# Reading an antibody interface, one side chain at a time

Our target is an HTH cro/C1-type domain-containing protein.

Here is its sequence: MKNKVRELRQAANMTQQQLAELVYVSSRTIISLEKGQYNPSLLLAYRIACVFGTTVENLYCLAENKALEDQQYEDLQ

And here is the starting antibody Fv, its heavy chain (HC) and light chain (LC) each numbered sequentially: VH: QVQLQQSGPRLVRPSQTLSLTCAISGDSISNRKVFWSWIRQSPSRGLEWLGRTRYLKYSINYYAVSVKSRITVNPDTSRNQFTLQLNSVTPEDTALYYCAREDILRPGSLKIGYWGQGTLVTVSS VL: QSALTQPASVSGSPGQSITISCTGTSSDIGNYNAVSWYQQHPDKAPKVLLYDVSKRASGVSSRFSGSKSGNTASLTISGLQAEDQADYHCSSFPSVTTTVFGGGTKLTVL

Predicted starting complex, target first:
């Protein structure tokens, strides 16, 4: 799933370990979600959004991701 | 009761570093619900946001693209203040500089609820 | 150059209503509701009037109201008073990495 976690973390000059500490996970979890290989719980996504001062909708590009998924469902008709 | 008191030199020579301090009373620099920011105002560019900082165990800093290579905003938790450093200034950096508190109303929404008195900084030889 | 476009000046007589526009794009105003308005009297710091398009800050008169349609936010001042003569600035918060301002509008009360 496309997300802005890496972009916002790098803009703040923050390491993956530092972000992991702020949201109570391992740095491996941050690495995995930045690569799109891990879908966080709603609460974890919200904790990350709060660290950056943004919304989960913006952080995880939910409008764009939903639109792409809707296209796939329509194509399966 | 939140007040922001600015200090620093009002005249800076070209190529030097502009340094300003914002002292906070009635709140803490470590307030988890705000950002602390610098904004400047000039006749040619109006109000211009320069950057913001937030302190959550580590400082979280964001800077405007226009100044990103020259700017540093530092929180100082021991003195309950934050600073602006703008390197390699030119006469185009002449402006009225404000520090501010940006209140986070919810993720994705904020207002600039408190402003310092402003410091007119002139960059001239 | 500001990212948001405001008229340079507007004027009105006491008791009238005036509206100040703030036009941006879908990426700074159209898709977001984080629009704020600030009042600035001469030689003073700006003061927040409205946030989230239409919500008034504490102590701000109900004569000040805000709206948004498409890429344009609007500040309306009803019952115009001499003390309303000031500069007015709009602002948007499209991303945590930036904040943008309009160029400002000088309101003259005739």
């Amino acid at each position: 799933m496309k997300n802005k976690v890496r972009e916002l973390r790098q803009a703040a000059n923050m390491t993956q370990q530092q972000l992991a500490e702020l949201v109570y996970v391992s740095s491996r979890t941050i690495i995995s979600l930045e690569k799109g290989q891990y879908n966080p719980s709603l609460l974890l996504a919200y904790r990350i959004a709060c660290v950056f001062g943004t919304t989960v909708e913006n952080l995880y590009c939910l409008a764009e991701n939903k639109a792409l998924e809707d296209q796939q469902y329509e194509d399966l008709q | 009761q939140v007040q922001l008191q600015q200090s620093g030199p009002r005249l800076v020579r070209p190529s030097q570093t502009l340094s300003l301090t914002c002292a906070i009373s009635g709140d803490s620099i470590s307030n988890r619900k705000v950002f602390w920011s610098w904004i400047r105002q000039s006749p040619s560019r109006g109000l211009e946001w320069l950057g913001r900082t937030r302190y959550l165990k580590y400082s979280i800093n964001y800077y405007a693209v226009s100044v990103k290579s020259r700017i540093t905003v530092n929180p100082d938790t021991s003195r309950n203040q934050f600073t602006l450093q703008l390197n390699s200034v030119t006469p185009e950096d002449t402006a009225l500089y404000y520090c501010a508190r940006e209140d986070i109303l919810r993720p994705g929404s904020l207002k600039i609820g408190y402003w310092g008195q402003g410091t007119l900084v002139t960059v001239s030889s | 150059q500001s990212a948001l476009t405001q008229p340079a000046s507007v004027s009105g007589s006491p008791g009238q209503s005036i509206t100040i526009s703030c036009t941006g794009t879908s990426s700074d105003i159209g898709n977001y509701n984080a629009v704020s308005w600030y009042q600035q009297h001469p030689d003073k710091a700006p003061k927040v009037l409205l946030y989230d398009v239409s919500k008034r800050a504490s102590g701000v008169s109900s004569r000040f109201s805000g709206s948004k349609s498409g890429n344009t936010a609007s500040l309306t001042i009803s019952g115009l008073q001499a003390e309303d003569q000031a500069d007015y600035h709009c602002s948007s918060f499209p991303s945590v990495t930036t904040t943008v301002f309009g160029g400002g509008t000088k309101l003259t009360v005739l």

Every structure and binding effect we discuss is predicted by computation, and none is measured.

## 1. LC p.Tyr32Asp

We begin in CDR-L1, where LC Tyr32 just grazes the target's Asn58. With aspartate in its place, the modelled interface is about the same, so we keep the starting design. Asp32 makes no lasting contact, which suggests that the ring was contributing little.

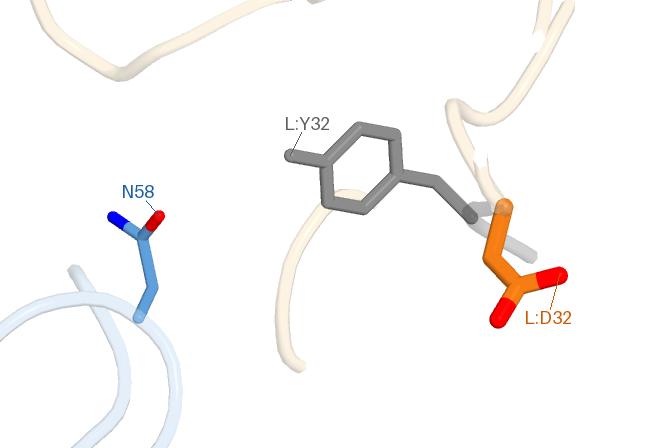
LC p.Tyr32Asp beside target Asn58, with the old side chain in gray, the new one in orange and the target in blue. Dashes in these pictures mark polar contacts in a single prediction; some don't hold up in repeat predictions, and the text doesn't count them.

## 2. HC p.Tyr58His

Over in CDR-H2, HC Tyr58 rests against the target's helical residues Gln18 and Leu22 and hydrogen-bonds to its Glu21. Histidine here is predicted to destabilize the complex, and we set it aside. This candidate cannot be placed reliably on the target, so its contacts are unknown. Perhaps the smaller ring cannot manage both the packing and the hydrogen bond.

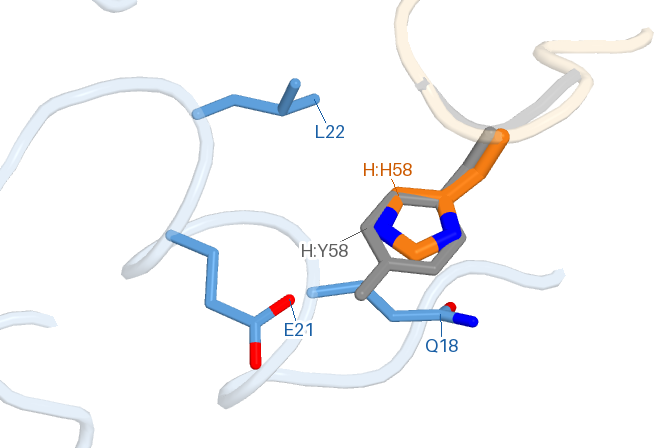
HC p.Tyr58His with target Gln18, Glu21 and Leu22.

## 3. HC p.Arg54Phe

In the same loop, HC Arg54 hydrogen-bonds to the target's backbone at Cys50 and Val51. What happens with phenylalanine? The modelled interface deteriorates, and arginine stays. The new arrangement is uncertain, but chemistry offers a likely reason: carbonyls near the end of a helix welcome hydrogen-bond donors, and a phenyl ring has none.

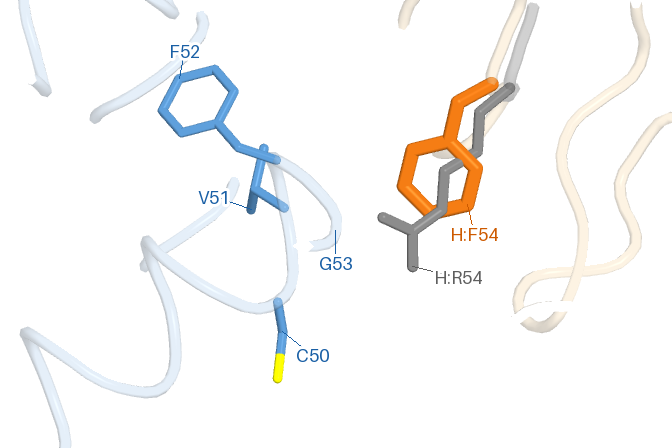
HC p.Arg54Phe with target Cys50, Val51, Phe52 and Gly53.

## 4. LC p.Asp28Asn

This change removes the negative charge from LC Asp28, a CDR-L1 residue with no persistent target contact. Predicted stability hardly moves, and the starting design remains the best design so far. Asparagine does not engage the target either, so this charge probably matters little to the interface.

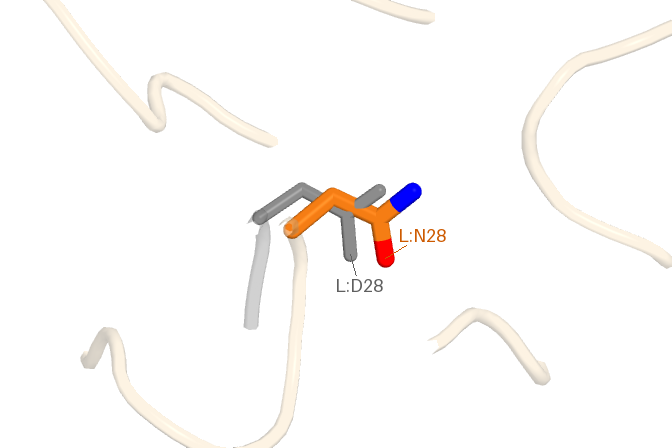
LC p.Asp28Asn, with no target residue near enough to show.

## 5. HC p.Tyr58Gln

Back at HC Tyr58, we offer the target's Gln18, Glu21 and Leu22 a glutamine in place of their aromatic partner. The change is predicted to destabilize the complex and is dropped. We get no trustworthy geometry. Glutamine can donate hydrogen bonds, but its flexible chain may be a poor substitute for a broad, rigid ring.

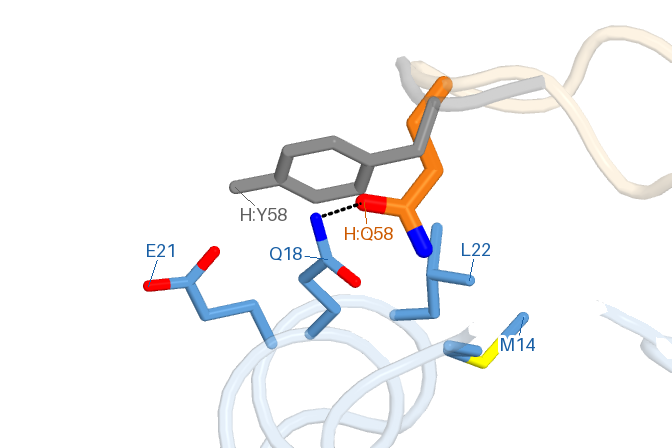
HC p.Tyr58Gln with target Met14, Gln18, Glu21 and Leu22.

## 6. LC p.Thr97Trp

Now consider CDR-L3, where LC Thr97 brushes the target's Leu8 and Ala11. When it becomes tryptophan, the modelled interface deteriorates, so we retain threonine. Where the indole would settle is unclear; it may simply be too bulky to fit beside this target helix.

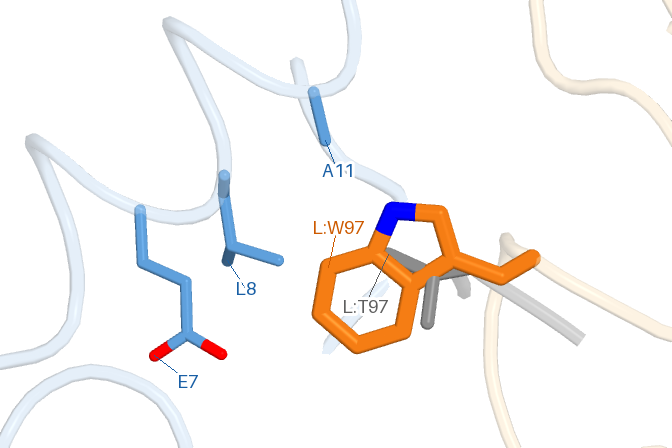
LC p.Thr97Trp with target Glu7, Leu8 and Ala11.

## 7. HC p.Tyr58Arg

Recall that HC Tyr58 hydrogen-bonds to an acidic target residue, Glu21, while lying against Gln18 and Leu22. Arginine brings a positive charge to that spot. This candidate is predicted to destabilize the complex, and we leave it behind. No dependable binding arrangement emerges, and any attraction to Glu21 apparently fails to make up for the lost ring.

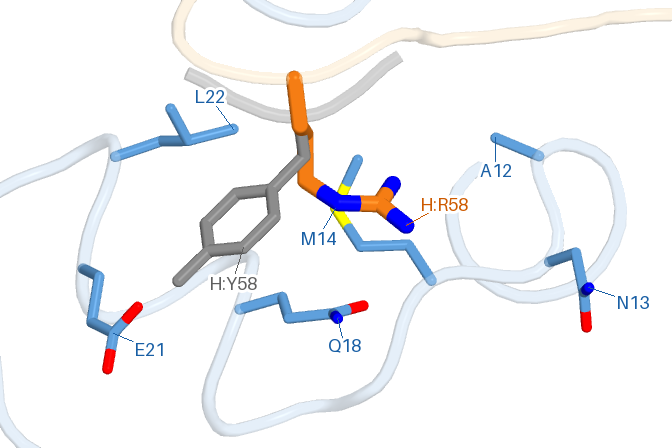
HC p.Tyr58Arg with nearby target residues, including Met14, Gln18, Glu21 and Leu22.

## 8. HC p.Tyr58Val

Suppose we put a compact, hydrophobic valine where HC Tyr58 meets the target's Gln18, Glu21 and Leu22. The modelled interface deteriorates, and tyrosine keeps its place. Valine's contacts cannot be assigned with confidence, but its side chain offers no hydrogen bond and probably lacks the reach to pack as tyrosine does.

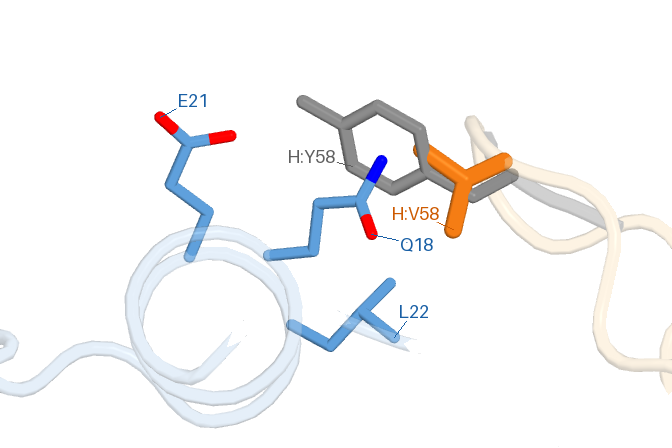
HC p.Tyr58Val with target Gln18, Glu21 and Leu22.

## 9. HC p.Tyr58Asn

Here a short, polar asparagine replaces HC Tyr58 against that same target patch of Gln18, Glu21 and Leu22. The prediction is a destabilized complex, so we still hold the starting design. Again the geometry is unresolved. Taking these replacements together, we can infer that the site favors tyrosine's combination of length, flat surface and terminal hydroxyl.

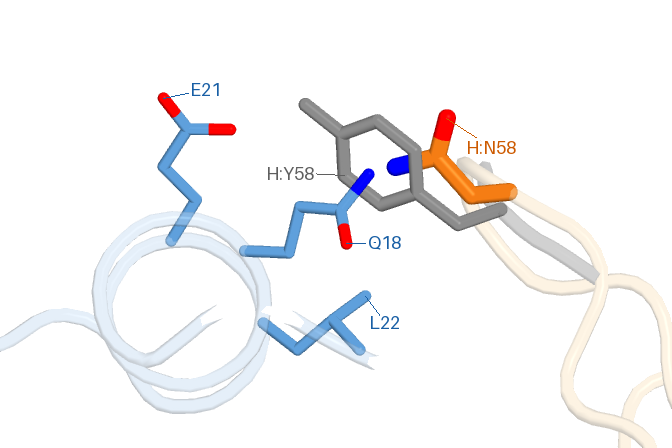
HC p.Tyr58Asn with target Gln18, Glu21 and Leu22.

## 10. LC p.Thr99Val

LC Thr99, in CDR-L3, has no regular partner on the target. Valine keeps its branched shape and trades a hydroxyl for a methyl group. The modelled interface improves, making this the best design so far. Yet Val99 has no regular target partner either, so contacts do not explain the gain. An effect on the loop's own shape is one possibility.

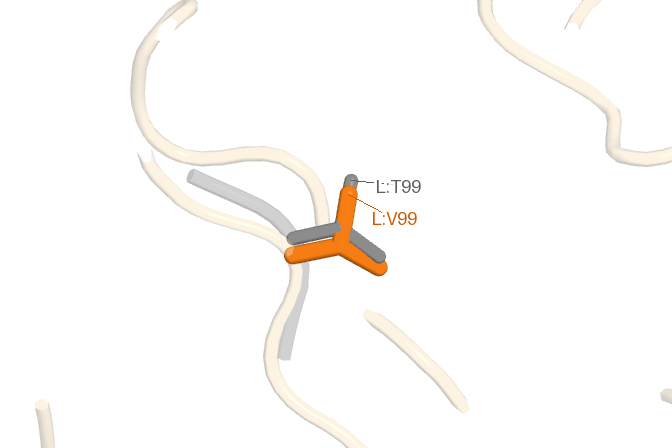
LC p.Thr99Val, with no target residue close enough to draw.

## 11. LC p.Ser95Glu

Carrying LC Val99 with us, we stay in CDR-L3 and put glutamate at LC Ser95, which makes no sustained target contact. This is predicted to stabilize the complex, and we keep it. Glu95 forms a salt bridge with the target's Lys4, lies against its Leu8 and hydrogen-bonds to its Asn58. The longer side chain likely reaches partners that serine could not, with its methylenes providing packing and its carboxylate the polar interactions.

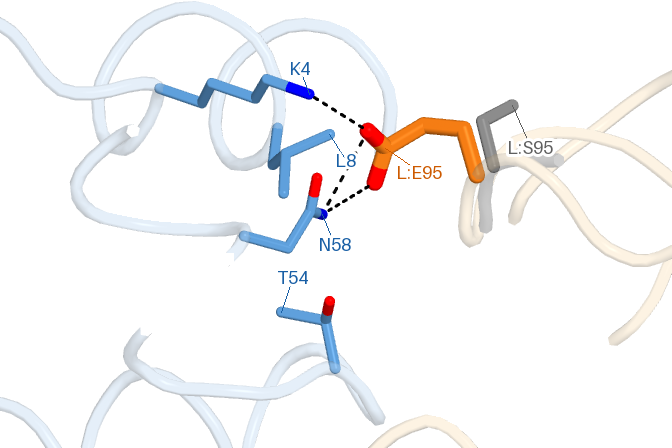
LC p.Ser95Glu with target Lys4, Leu8, Thr54 and Asn58.

## 12. LC p.Glu95Leu

Now we exchange that LC Glu95, with its links to the target's Lys4, Leu8 and Asn58, for hydrophobic leucine. The modelled interface deteriorates sharply, and glutamate stays. Leu95 only skims target Lys4. Elsewhere, LC Val96 loses its packing against target Thr54, while HC Gly108 gains a backbone-to-backbone hydrogen bond with target Gly53. That bond evidently does not compensate, and the comparison with both serine and leucine points to the value of a well-placed carboxylate.

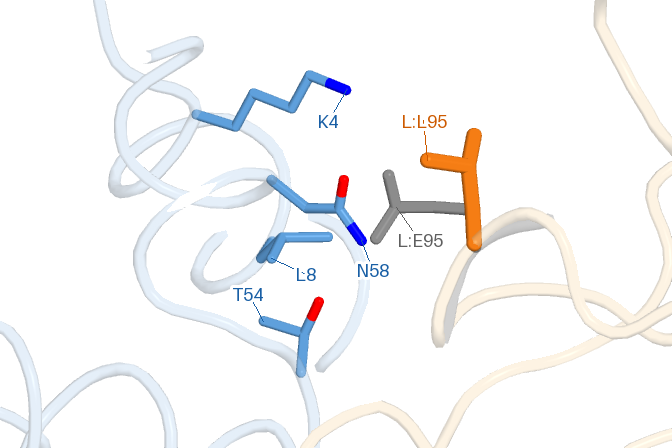
LC p.Glu95Leu with target Lys4, Leu8, Thr54 and Asn58.

## 13. HC p.Pro107Ser

Let's turn to CDR-H3, where HC Pro107 sits against the target's loop residues Thr54 and Thr55. Serine here is predicted to stabilize the complex, and it joins the two LC changes in the best design so far. Ser107 itself makes only glancing contact with target Thr55. However, HC Leu56 now packs against target Val51, and HC Ile104 against target Gly53. Removing proline's backbone constraint may let the surrounding loops settle more closely.

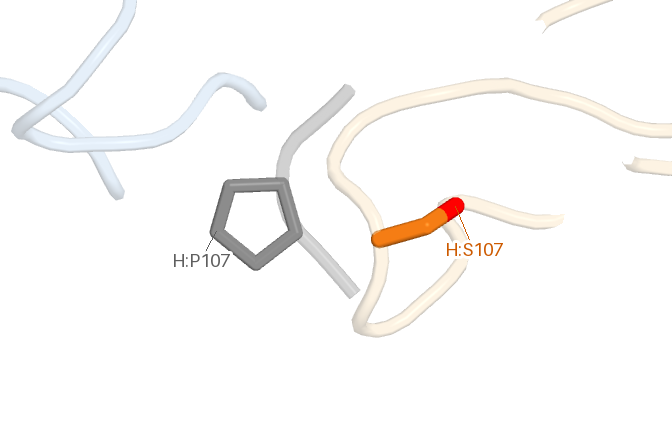
HC p.Pro107Ser, with the old binder overlaid on the new pose and no target residue near enough to show.

## 14. HC p.Leu110Arg

Further along CDR-H3, HC Leu110 has no consistent contact with the target. Changing it to arginine leaves predicted stability essentially level, so we do not carry it forward. Arg110 just reaches target Gly53, a touch that is probably too light to matter.

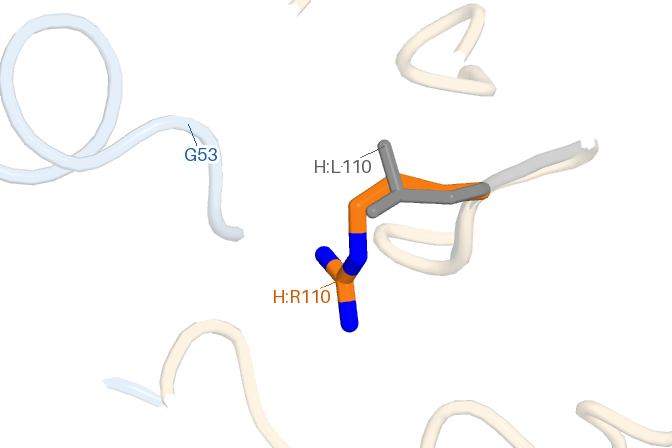
HC p.Leu110Arg with target Gly53.

## 15. HC p.Ser59Ala

HC Ser59 follows Tyr58 in CDR-H2 but has no stable target contact of its own. We remove its hydroxyl by changing it to alanine. The modelled interface holds about steady, and we keep serine. Ala59 also finds no lasting partner, suggesting that a tolerant position can sit right beside a demanding one.

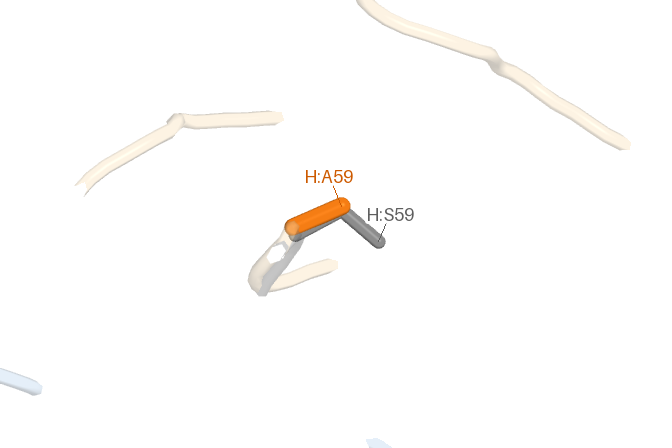
HC p.Ser59Ala, with no target residue close enough to appear.

## What this target wants from a binder

The best design overall combines LC p.Ser95Glu/p.Thr99Val with HC p.Pro107Ser. Its modelled interface is greatly improved over the start, and its geometry is predicted with confidence.

Here is its sequence: VH: QVQLQQSGPRLVRPSQTLSLTCAISGDSISNRKVFWSWIRQSPSRGLEWLGRTRYLKYSINYYAVSVKSRITVNPDTSRNQFTLQLNSVTPEDTALYYCAREDILRSGSLKIGYWGQGTLVTVSS VL: QSALTQPASVSGSPGQSITISCTGTSSDIGNYNAVSWYQQHPDKAPKVLLYDVSKRASGVSSRFSGSKSGNTASLTISGLQAEDQADYHCSSFPEVTTVVFGGGTKLTVL

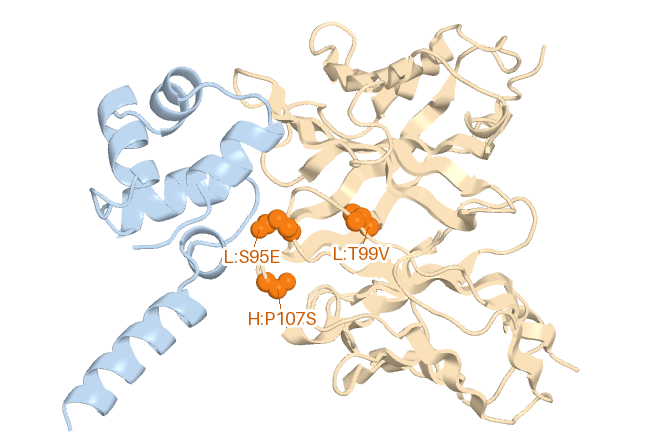
The whole final complex, with the target in pale blue, the binder in pale orange and the side chains that differ from the start as orange spheres.

So what do the predictions favor? In CDR-H2, they favor a hydrogen-bond donor, HC Arg54, for the target's Cys50 and Val51 backbone, and the ring and hydroxyl of HC Tyr58 for its Gln18, Glu21 and Leu22. Around these, HC Lys57 forms a salt bridge with target Glu21, HC Leu56 covers target Val51, and HC Ile60 meets target Met14 and Val51. From the framework, HC Tyr62 lies against target Ala11 and Ala12 and hydrogen-bonds to the Leu8 backbone. No candidate changes these supporting residues, so their roles rest on the modelled structure alone.

In CDR-L3, the predictions favor a long, acidic side chain at LC 95 to meet the target's Lys4, Leu8 and Asn58, even with the like charge of its Glu7 nearby. LC Val96 adds hydrophobic packing against that same Leu8. Valine at LC 99 and serine at HC 107 seem to help indirectly, the serine coming with new packing by HC Leu56 and Ile104.

Finally, the predictions argue against replacing HC Tyr58, and against phenylalanine at HC 54, bulky tryptophan at LC 97 and, especially, leucine in place of LC Glu95.